Side-chain changes in a nanobody against an Amycolatopsis DUF2795 protein

The starting design was a nanobody (VHH) of 124 residues, modelled with its CDR2 and CDR3 loops resting against helices and a glycine-rich loop of a DUF2795 domain-containing protein from Amycolatopsis. All structures and outcomes described here were computed rather than measured.

Target sequence: MPAPDRSSLEQHLAETDYPCGRDELLRRAAAAGGGDAVLGTLGGLTEGDRYENFDAVWEAVSAKHIGGAP

Starting nanobody: QVQLVESGGGLVQAGGSLRLSCAASGFTSSLKFMAWFRRAPGKEREFVAAIILIWGVTFYTDSVKGRFTISRDHAKNTVSLQMNSLRPEDTAVYYCAAKTQLGRFDRRELYDYWGQGTRVTVSA

Here is the predicted structure of the unmutated complex.
């Protein structure tokens, strides 16, 4: 499954209200039209974790090697 | 190779409640979303609610938020729509739909499988 780049993921989450958890990120990305790559990547996040902003989401995605970029 | 069967439709007074069920059979392990759409007389099918089966994340059209709840049961082959505080404008044929890909939840053309529909009539 190809990982989305940072810009694409951020765009799918542009209207997200932080702080939030995985389920809110999935809900927002699906509403923006995110496909298997975007939603699959976000679905790999730990359910109980909270993210203060997009940078925290990106770091978590990158730490799991799903996002692949910096 | 997936069949969807709706049940639970009927006649109910405004302000009342009704629970719809959709049973999926066949190759159900391929399904990623299940959803409810509805068609009012003279209108096209419109999105009502959806659920991502693996994570249980739910979506609703604005006009039903706070009144309708989509849920899955433990078997994960059945999805329900609890409809509370029903209004005459909720009158429609309700269709269960399912799709095998993640992505947009509100586009009827992206859903691969459809039930026959169950009629809901809400009287004033």
């Amino acid at each position: 499954m190809p990982a989305p780049d940072r810009s694409s993921l951020e765009q799918h989450l542009a209207e997200t209200d932080y702080p939030c958890g995985r389920d809110e990120l999935l809900r927002r990305a699906a509403a923006a039209g995110g496909g298997d790559a975007v939603l699959g990547t976000l679905g790999g996040l730990t359910e109980g974790d909270r993210y203060e902003n997009f940078d925290a989401v990106w770091e978590a995605v990158s730490a799991k090697h799903i996002g692949g970029a910096p | 190779q997936v069949q969807l069967v709706e049940s639970g439709g009927g006649l109910v007074q405004a302000g009342g409640s009704l629970r719809l069920s959709c049973a999926a059979s066949g190759f159900t392990s391929s399904l990623k979303f299940m959803a409810w759409f509805r068609r009012a007389p003279g209108k096209e099918r419109e999105f009502v609610a959806a659920i991502i089966l693996i994570w249980g994340v739910t979506f609703y059209t604005d006009s039903v938020k706070g009144r309708f709840t989509i849920s899955r049961d433990h078997a994960k082959n059945t999805v329900s729509l609890q409809m509370n505080s029903l209004r005459p404008e909720d009158t429609a044929v309700y269709y269960c739909a399912a799709k095998t890909q993640l992505g947009r939840f509100d586009r009827r053309e992206l859903y691969d499988y459809w039930g026959q529909g169950t009629r809901v009539t809400v009287s004033a």

Residues are numbered sequentially along each chain, without an antibody scheme. In CDR2, Trp55 lay against the target's Arg22, Leu26, Leu39 and Gly43. Nearby, Val57 met target Asp23 and Arg27, the Thr58 backbone hydrogen-bonded to Arg27, and Phe59 covered Arg27 and Ala30. In CDR3, Leu102 touched target Asp36 and Leu39, Gly103 and Arg104 followed the target loop, and Phe105 rested on target Ala30 and Ala31. Each variant was made from the best design so far, called the working design, and compared with it.

1. Trp55Tyr with Phe59Tyr was predicted to bind worse. Neither tyrosine could be placed reliably on the helical surface that the original rings had covered. Both positions stayed aromatic, so a ring alone was apparently not enough, although the two effects could not be separated.

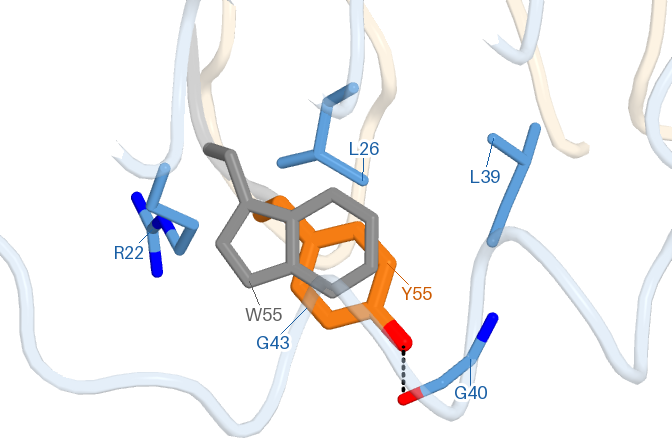
Trp55Tyr is shown with the old side chain in gray, the new one in orange, and target Arg22, Leu26, Leu39, Gly40 and Gly43 in blue. Here and below, any dashes link polar atoms that lie close in one sampled model; the description keeps to bonds found in a majority of the models.

2. Trp55Tyr with Gly103Trp, set against the working design, was computed to be far worse. Gly103 had formed a backbone-to-backbone hydrogen bond with target Gly34, a close approach that a bulky side chain might obstruct. The variant's binding position was too uncertain to confirm this.

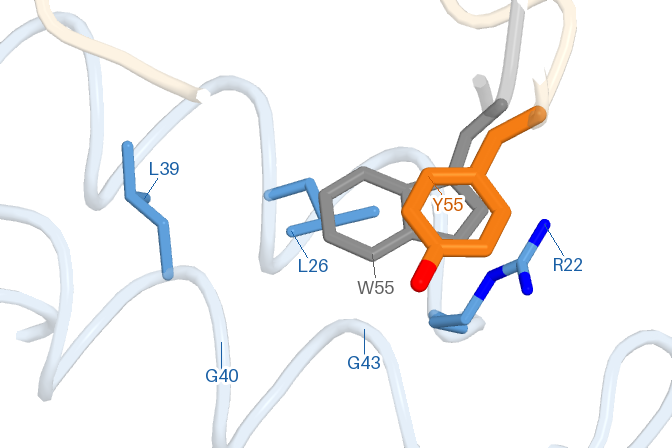
Trp55Tyr is shown beside target Arg22, Leu26, Leu39, Gly40 and Gly43.

3. For predicted binding, Trp55Thr was very harmful. No dependable arrangement of the complex emerged. Threonine is small and polar, and probably could not replace the broad indole surface that had covered target Leu26 and Leu39.

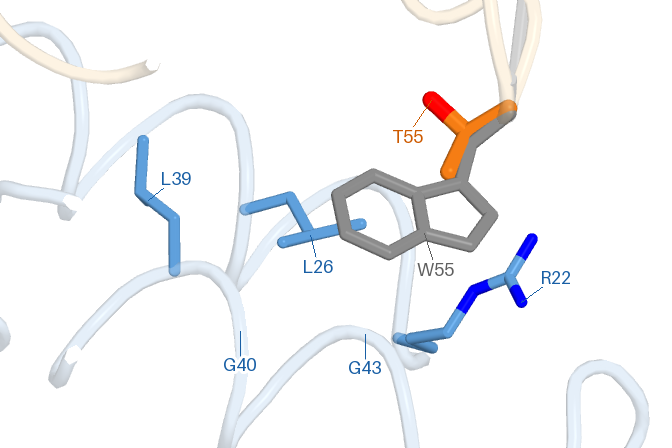
Trp55Thr is overlaid on the earlier design's pose, with target Arg22, Leu26, Leu39, Gly40 and Gly43.

4. Taken alone, Trp55Val was expected to bind much less tightly than the working design. Its placement was also unresolved. Valine resembles threonine in size but is nonpolar, which suggested that hydrophobicity without the reach of tryptophan was insufficient.

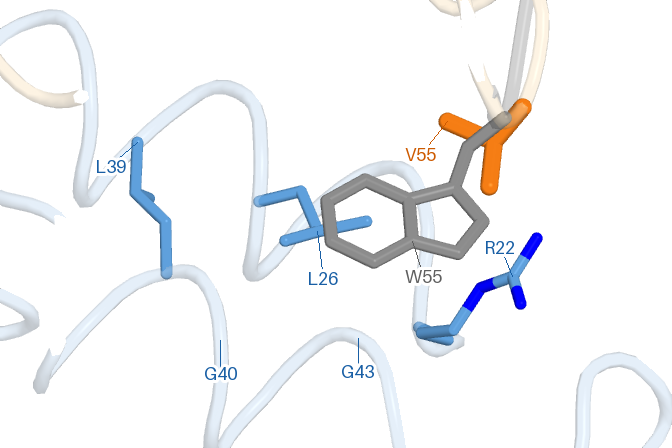
Trp55Val is overlaid on the earlier design's pose, near target Arg22, Leu26, Leu39, Gly40 and Gly43.

5. With Trp55Phe and Phe59Trp introduced, the modelled affinity fell. Phe55 still touched target Leu26 and Gly43 but lost Arg22 and Leu39. Trp59 retained target Arg27 and Ala30 and added a hydrogen bond to the Arg27 backbone, while binder Val57 reached target Leu26. These gains seemingly did not offset the smaller ring at position 55.

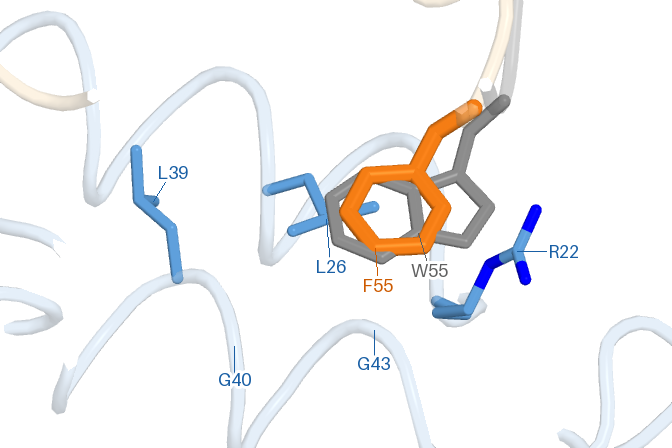
Trp55Phe appears with target Arg22, Leu26, Leu39, Gly40 and Gly43.

6. As for Gly103Leu, the prediction was looser binding. The backbone hydrogen bond to target Gly34 could no longer be assigned, since the geometry was uncertain. This single mutation implied that the small size or backbone freedom of glycine mattered beside the target loop.

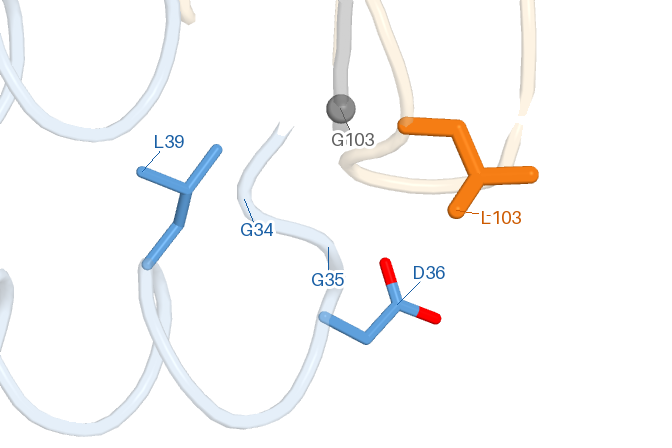
Gly103Leu appears with target Gly34, Gly35, Asp36 and Leu39.

7. Phe59His with Gly103Phe was predicted to be far worse. The model gave no trustworthy contacts for either residue. Histidine offered a smaller, more polar ring to target Arg27 and Ala30, and phenylalanine may have crowded the target loop. Either could have contributed.

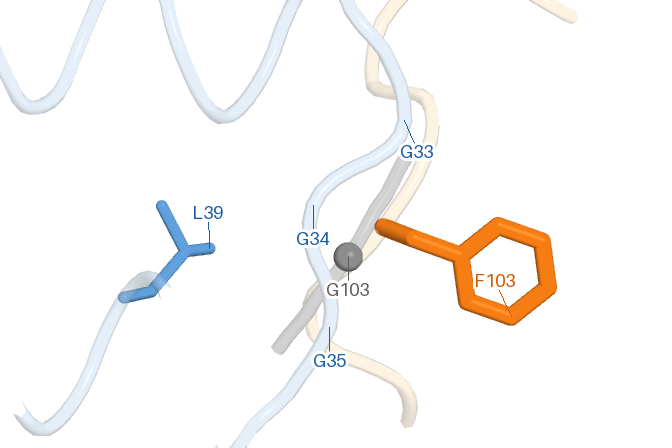
Gly103Phe is drawn beside target Gly33, Gly34, Gly35 and Leu39.

8. Trp55Arg, compared with the working design, came out far worse in the calculation. The binder found no well-defined position. Arginine is long, but its flexibility and charge presumably made it a poor substitute for a rigid ring over the target's leucines.

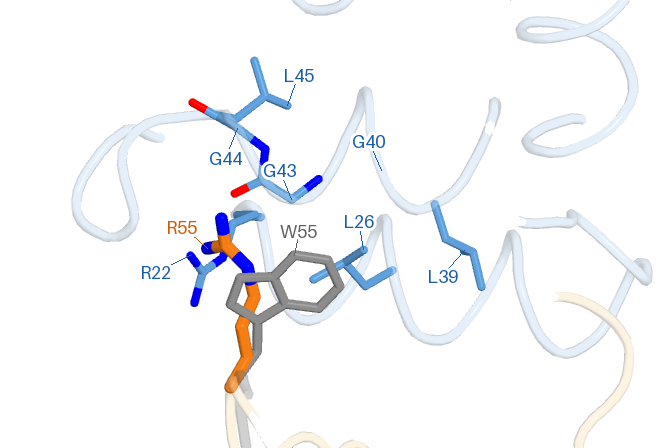
Trp55Arg is overlaid on the earlier design's pose, with target Arg22, Leu26, Leu39, Gly40, Gly43, Gly44 and Leu45.

9. For modelled binding, Phe59Arg with Leu102Phe was strongly detrimental. The new contacts could not be established. A positive charge replacing the ring beside target Arg27 was a plausible cause, though this pair alone could not assign responsibility.

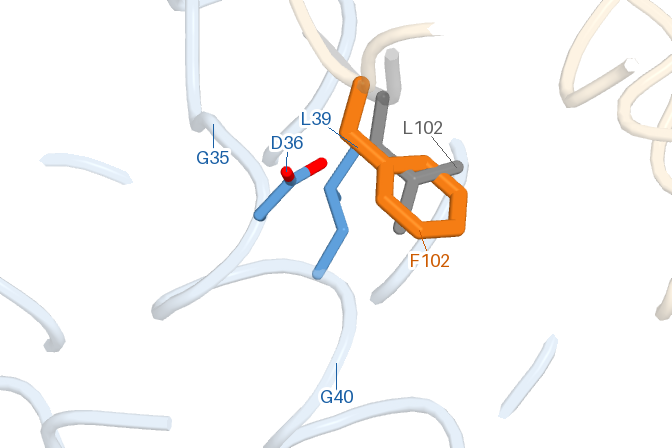
Leu102Phe is overlaid on the earlier design's pose, with target Gly35, Asp36, Leu39 and Gly40.

10. On its own, Gln101Arg was expected to bind more tightly than the working design. Glutamine had only grazed target Asp36, whereas arginine formed a salt bridge with it. The longer, positively charged side chain appeared well matched to this carboxylate, and the mutation was carried forward.

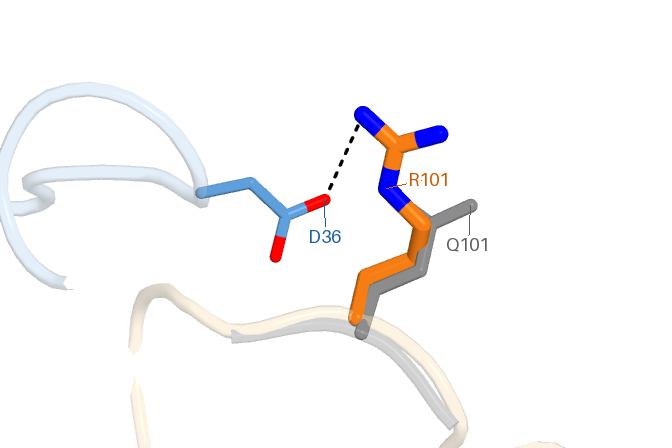
Gln101Arg is shown with target Asp36.

11. With Leu102Phe introduced, the predicted affinity held about steady. Phe102 kept the contacts with target Asp36 and Leu39, including its backbone hydrogen bond to Asp36, and added Gly35. However, binder Lys32 lost a salt bridge to Asp36, and Trp55 lost contact with Leu39. Gains and losses may have cancelled, and the working design retained leucine.

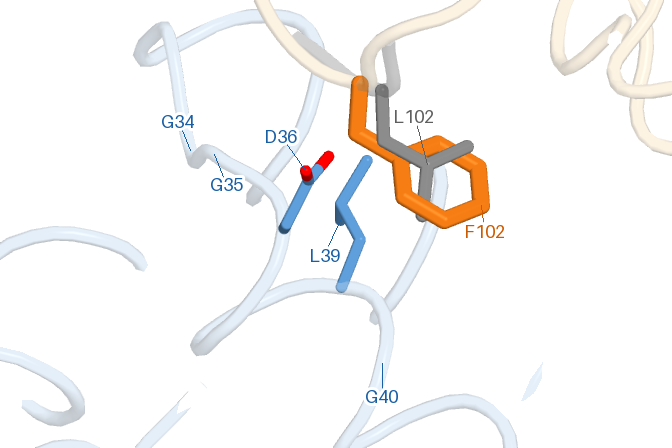
Leu102Phe is shown among target Gly34, Gly35, Asp36, Leu39 and Gly40.

12. In the case of Phe33Tyr, Ile54Ala and Arg104Leu together, the prediction was tighter binding. Tyr33, in CDR1, brushed target Ala30 and Leu39, where phenylalanine had made no lasting contact. Position 54 made none before or after. Leu104 stayed against target Gly33 but gave up arginine's hydrogen bond to the target Ala31 backbone, and binder Lys32 lost its salt bridge to Asp36. The contacts did not explain the gain, and no single mutation could be credited. All three entered the working design.

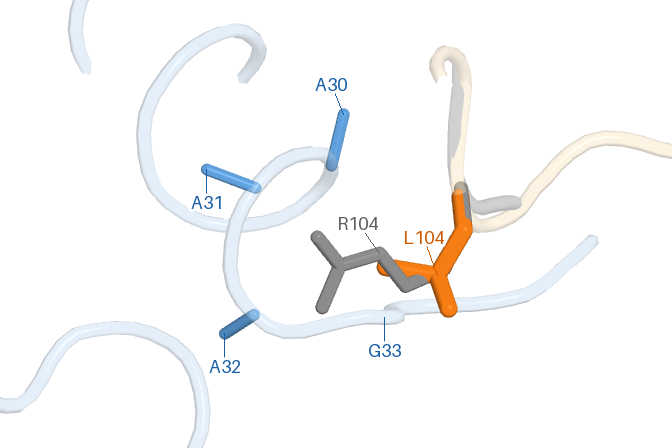
Arg104Leu is shown beside target Ala30, Ala31, Ala32 and Gly33.

13. Arg101Glu with Leu104Arg was predicted to be worse. The restored Arg104 touched target Gly33 as leucine had, but Glu101 lost the salt bridge to target Asp36 and found no stable partner. Charge reversal was the likelier cause, consistent with variant 10, although it was not isolated.

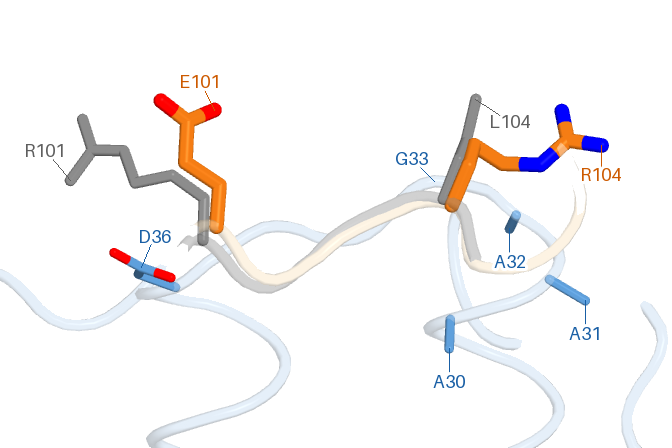
Leu104Arg and Arg101Glu appear with target Ala30, Ala31, Ala32, Gly33 and Asp36.

14. Phe59Tyr with Leu102Trp, relative to the working design, was computed to be far worse. Neither side chain could be located with confidence. The added hydroxyl may have suited target Arg27 and Ala30 poorly, or the indole may have been too large beside target Asp36 and Leu39.

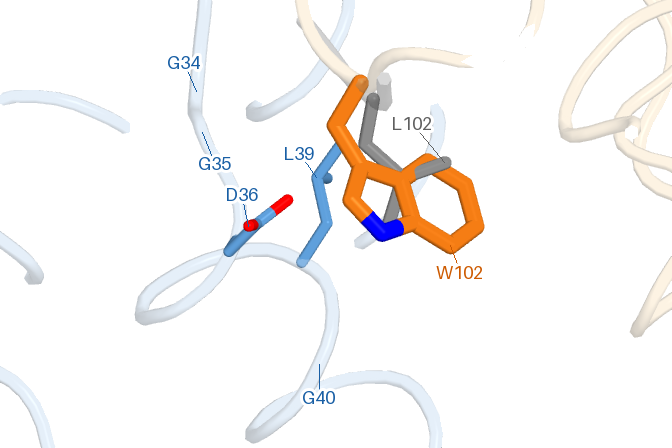
Leu102Trp appears with target Gly34, Gly35, Asp36, Leu39 and Gly40.

15. For predicted binding, Leu102Phe with Leu104Asp made little difference. Phe102 again extended onto target Gly35, while Asp104 scarcely reached target Gly33, on which leucine had rested. Position 104 seemed tolerant, unless opposing effects had balanced. The working design was unchanged.

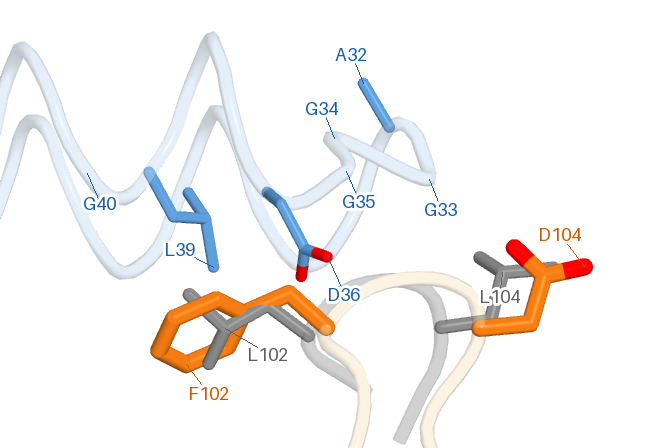
Leu102Phe and Leu104Asp are drawn with target Ala32, Gly33, Gly34, Gly35, Asp36, Leu39 and Gly40.

16. Taken alone, Tyr33Trp was expected to bind far less tightly than the working design. Like tyrosine, tryptophan only skimmed target Ala30 and Leu39, but the backbone hydrogen bond between binder Gly103 and target Gly34 disappeared. The larger ring may therefore have acted indirectly, by displacing CDR3.

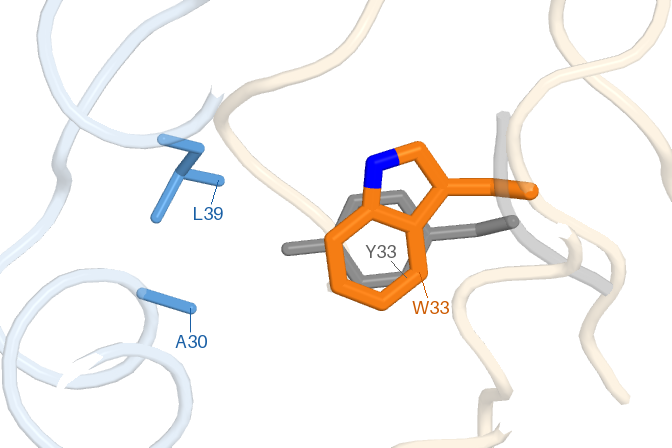
Tyr33Trp is drawn with target Ala30 and Leu39.

17. With Lys99Met and Leu102Phe introduced, the computed affinity rose. Phe102 added target Gly35 to leucine's contacts, position 99 had no persistent target contact in either form, and Trp55 lost a hydrogen bond to the target Gly43 backbone. Because Leu102Phe had been neutral in an earlier background, the result pointed to Lys99Met or to the combination, for reasons the contacts did not reveal. Both mutations were kept.

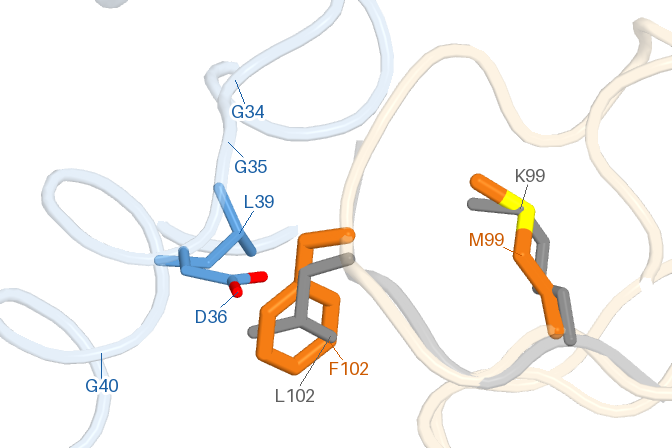
Leu102Phe and Lys99Met are shown with target Gly34, Gly35, Asp36, Leu39 and Gly40.

Variant 17 was the best design overall. It carried Phe33Tyr, Ile54Ala, Lys99Met, Gln101Arg, Leu102Phe and Arg104Leu, had a confidently modelled interface, and was predicted to bind far better than the starting design.

Final nanobody: QVQLVESGGGLVQAGGSLRLSCAASGFTSSLKYMAWFRRAPGKEREFVAAIILAWGVTFYTDSVKGRFTISRDHAKNTVSLQMNSLRPEDTAVYYCAAMTRFGLFDRRELYDYWGQGTRVTVSA

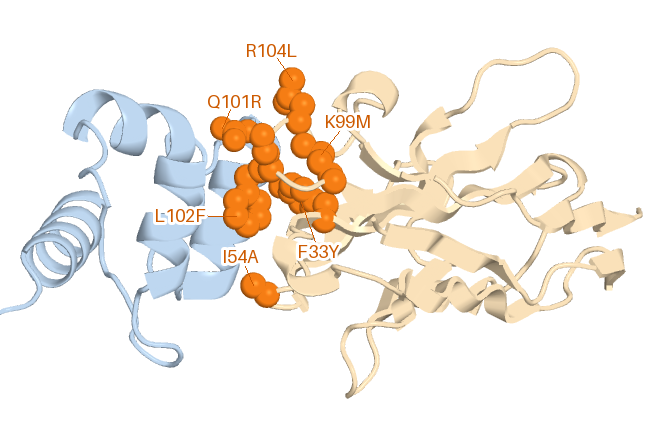
The final complex is shown with the target in pale blue, the binder in pale orange, and side chains that differ from the start as orange spheres.

Against this target, the predictions favored broad, largely nonpolar contact with the helices and a close backbone approach to the loop. In CDR2, that meant tryptophan at 55 over target Arg22, Leu26, Leu39 and Gly43, supported by Val57 and Phe59, although Phe59 was only ever changed alongside another residue. In CDR3, it meant leucine or phenylalanine at 102, glycine at 103 for the hydrogen bond to target Gly34, and arginine at 101 near target Asp36, though that salt bridge was not among the main contacts of the final model. Phe105, never varied, covered target Ala30 and Ala31, while position 104 appeared more permissive. Tyr33, Ala54 and Met99 were favored only as parts of combinations. The predictions argued against replacing Trp55, enlarging Gly103 or placing tryptophan at binder position 33 and, less certainly, against replacing Phe59, an acidic residue at 101 or tryptophan at 102.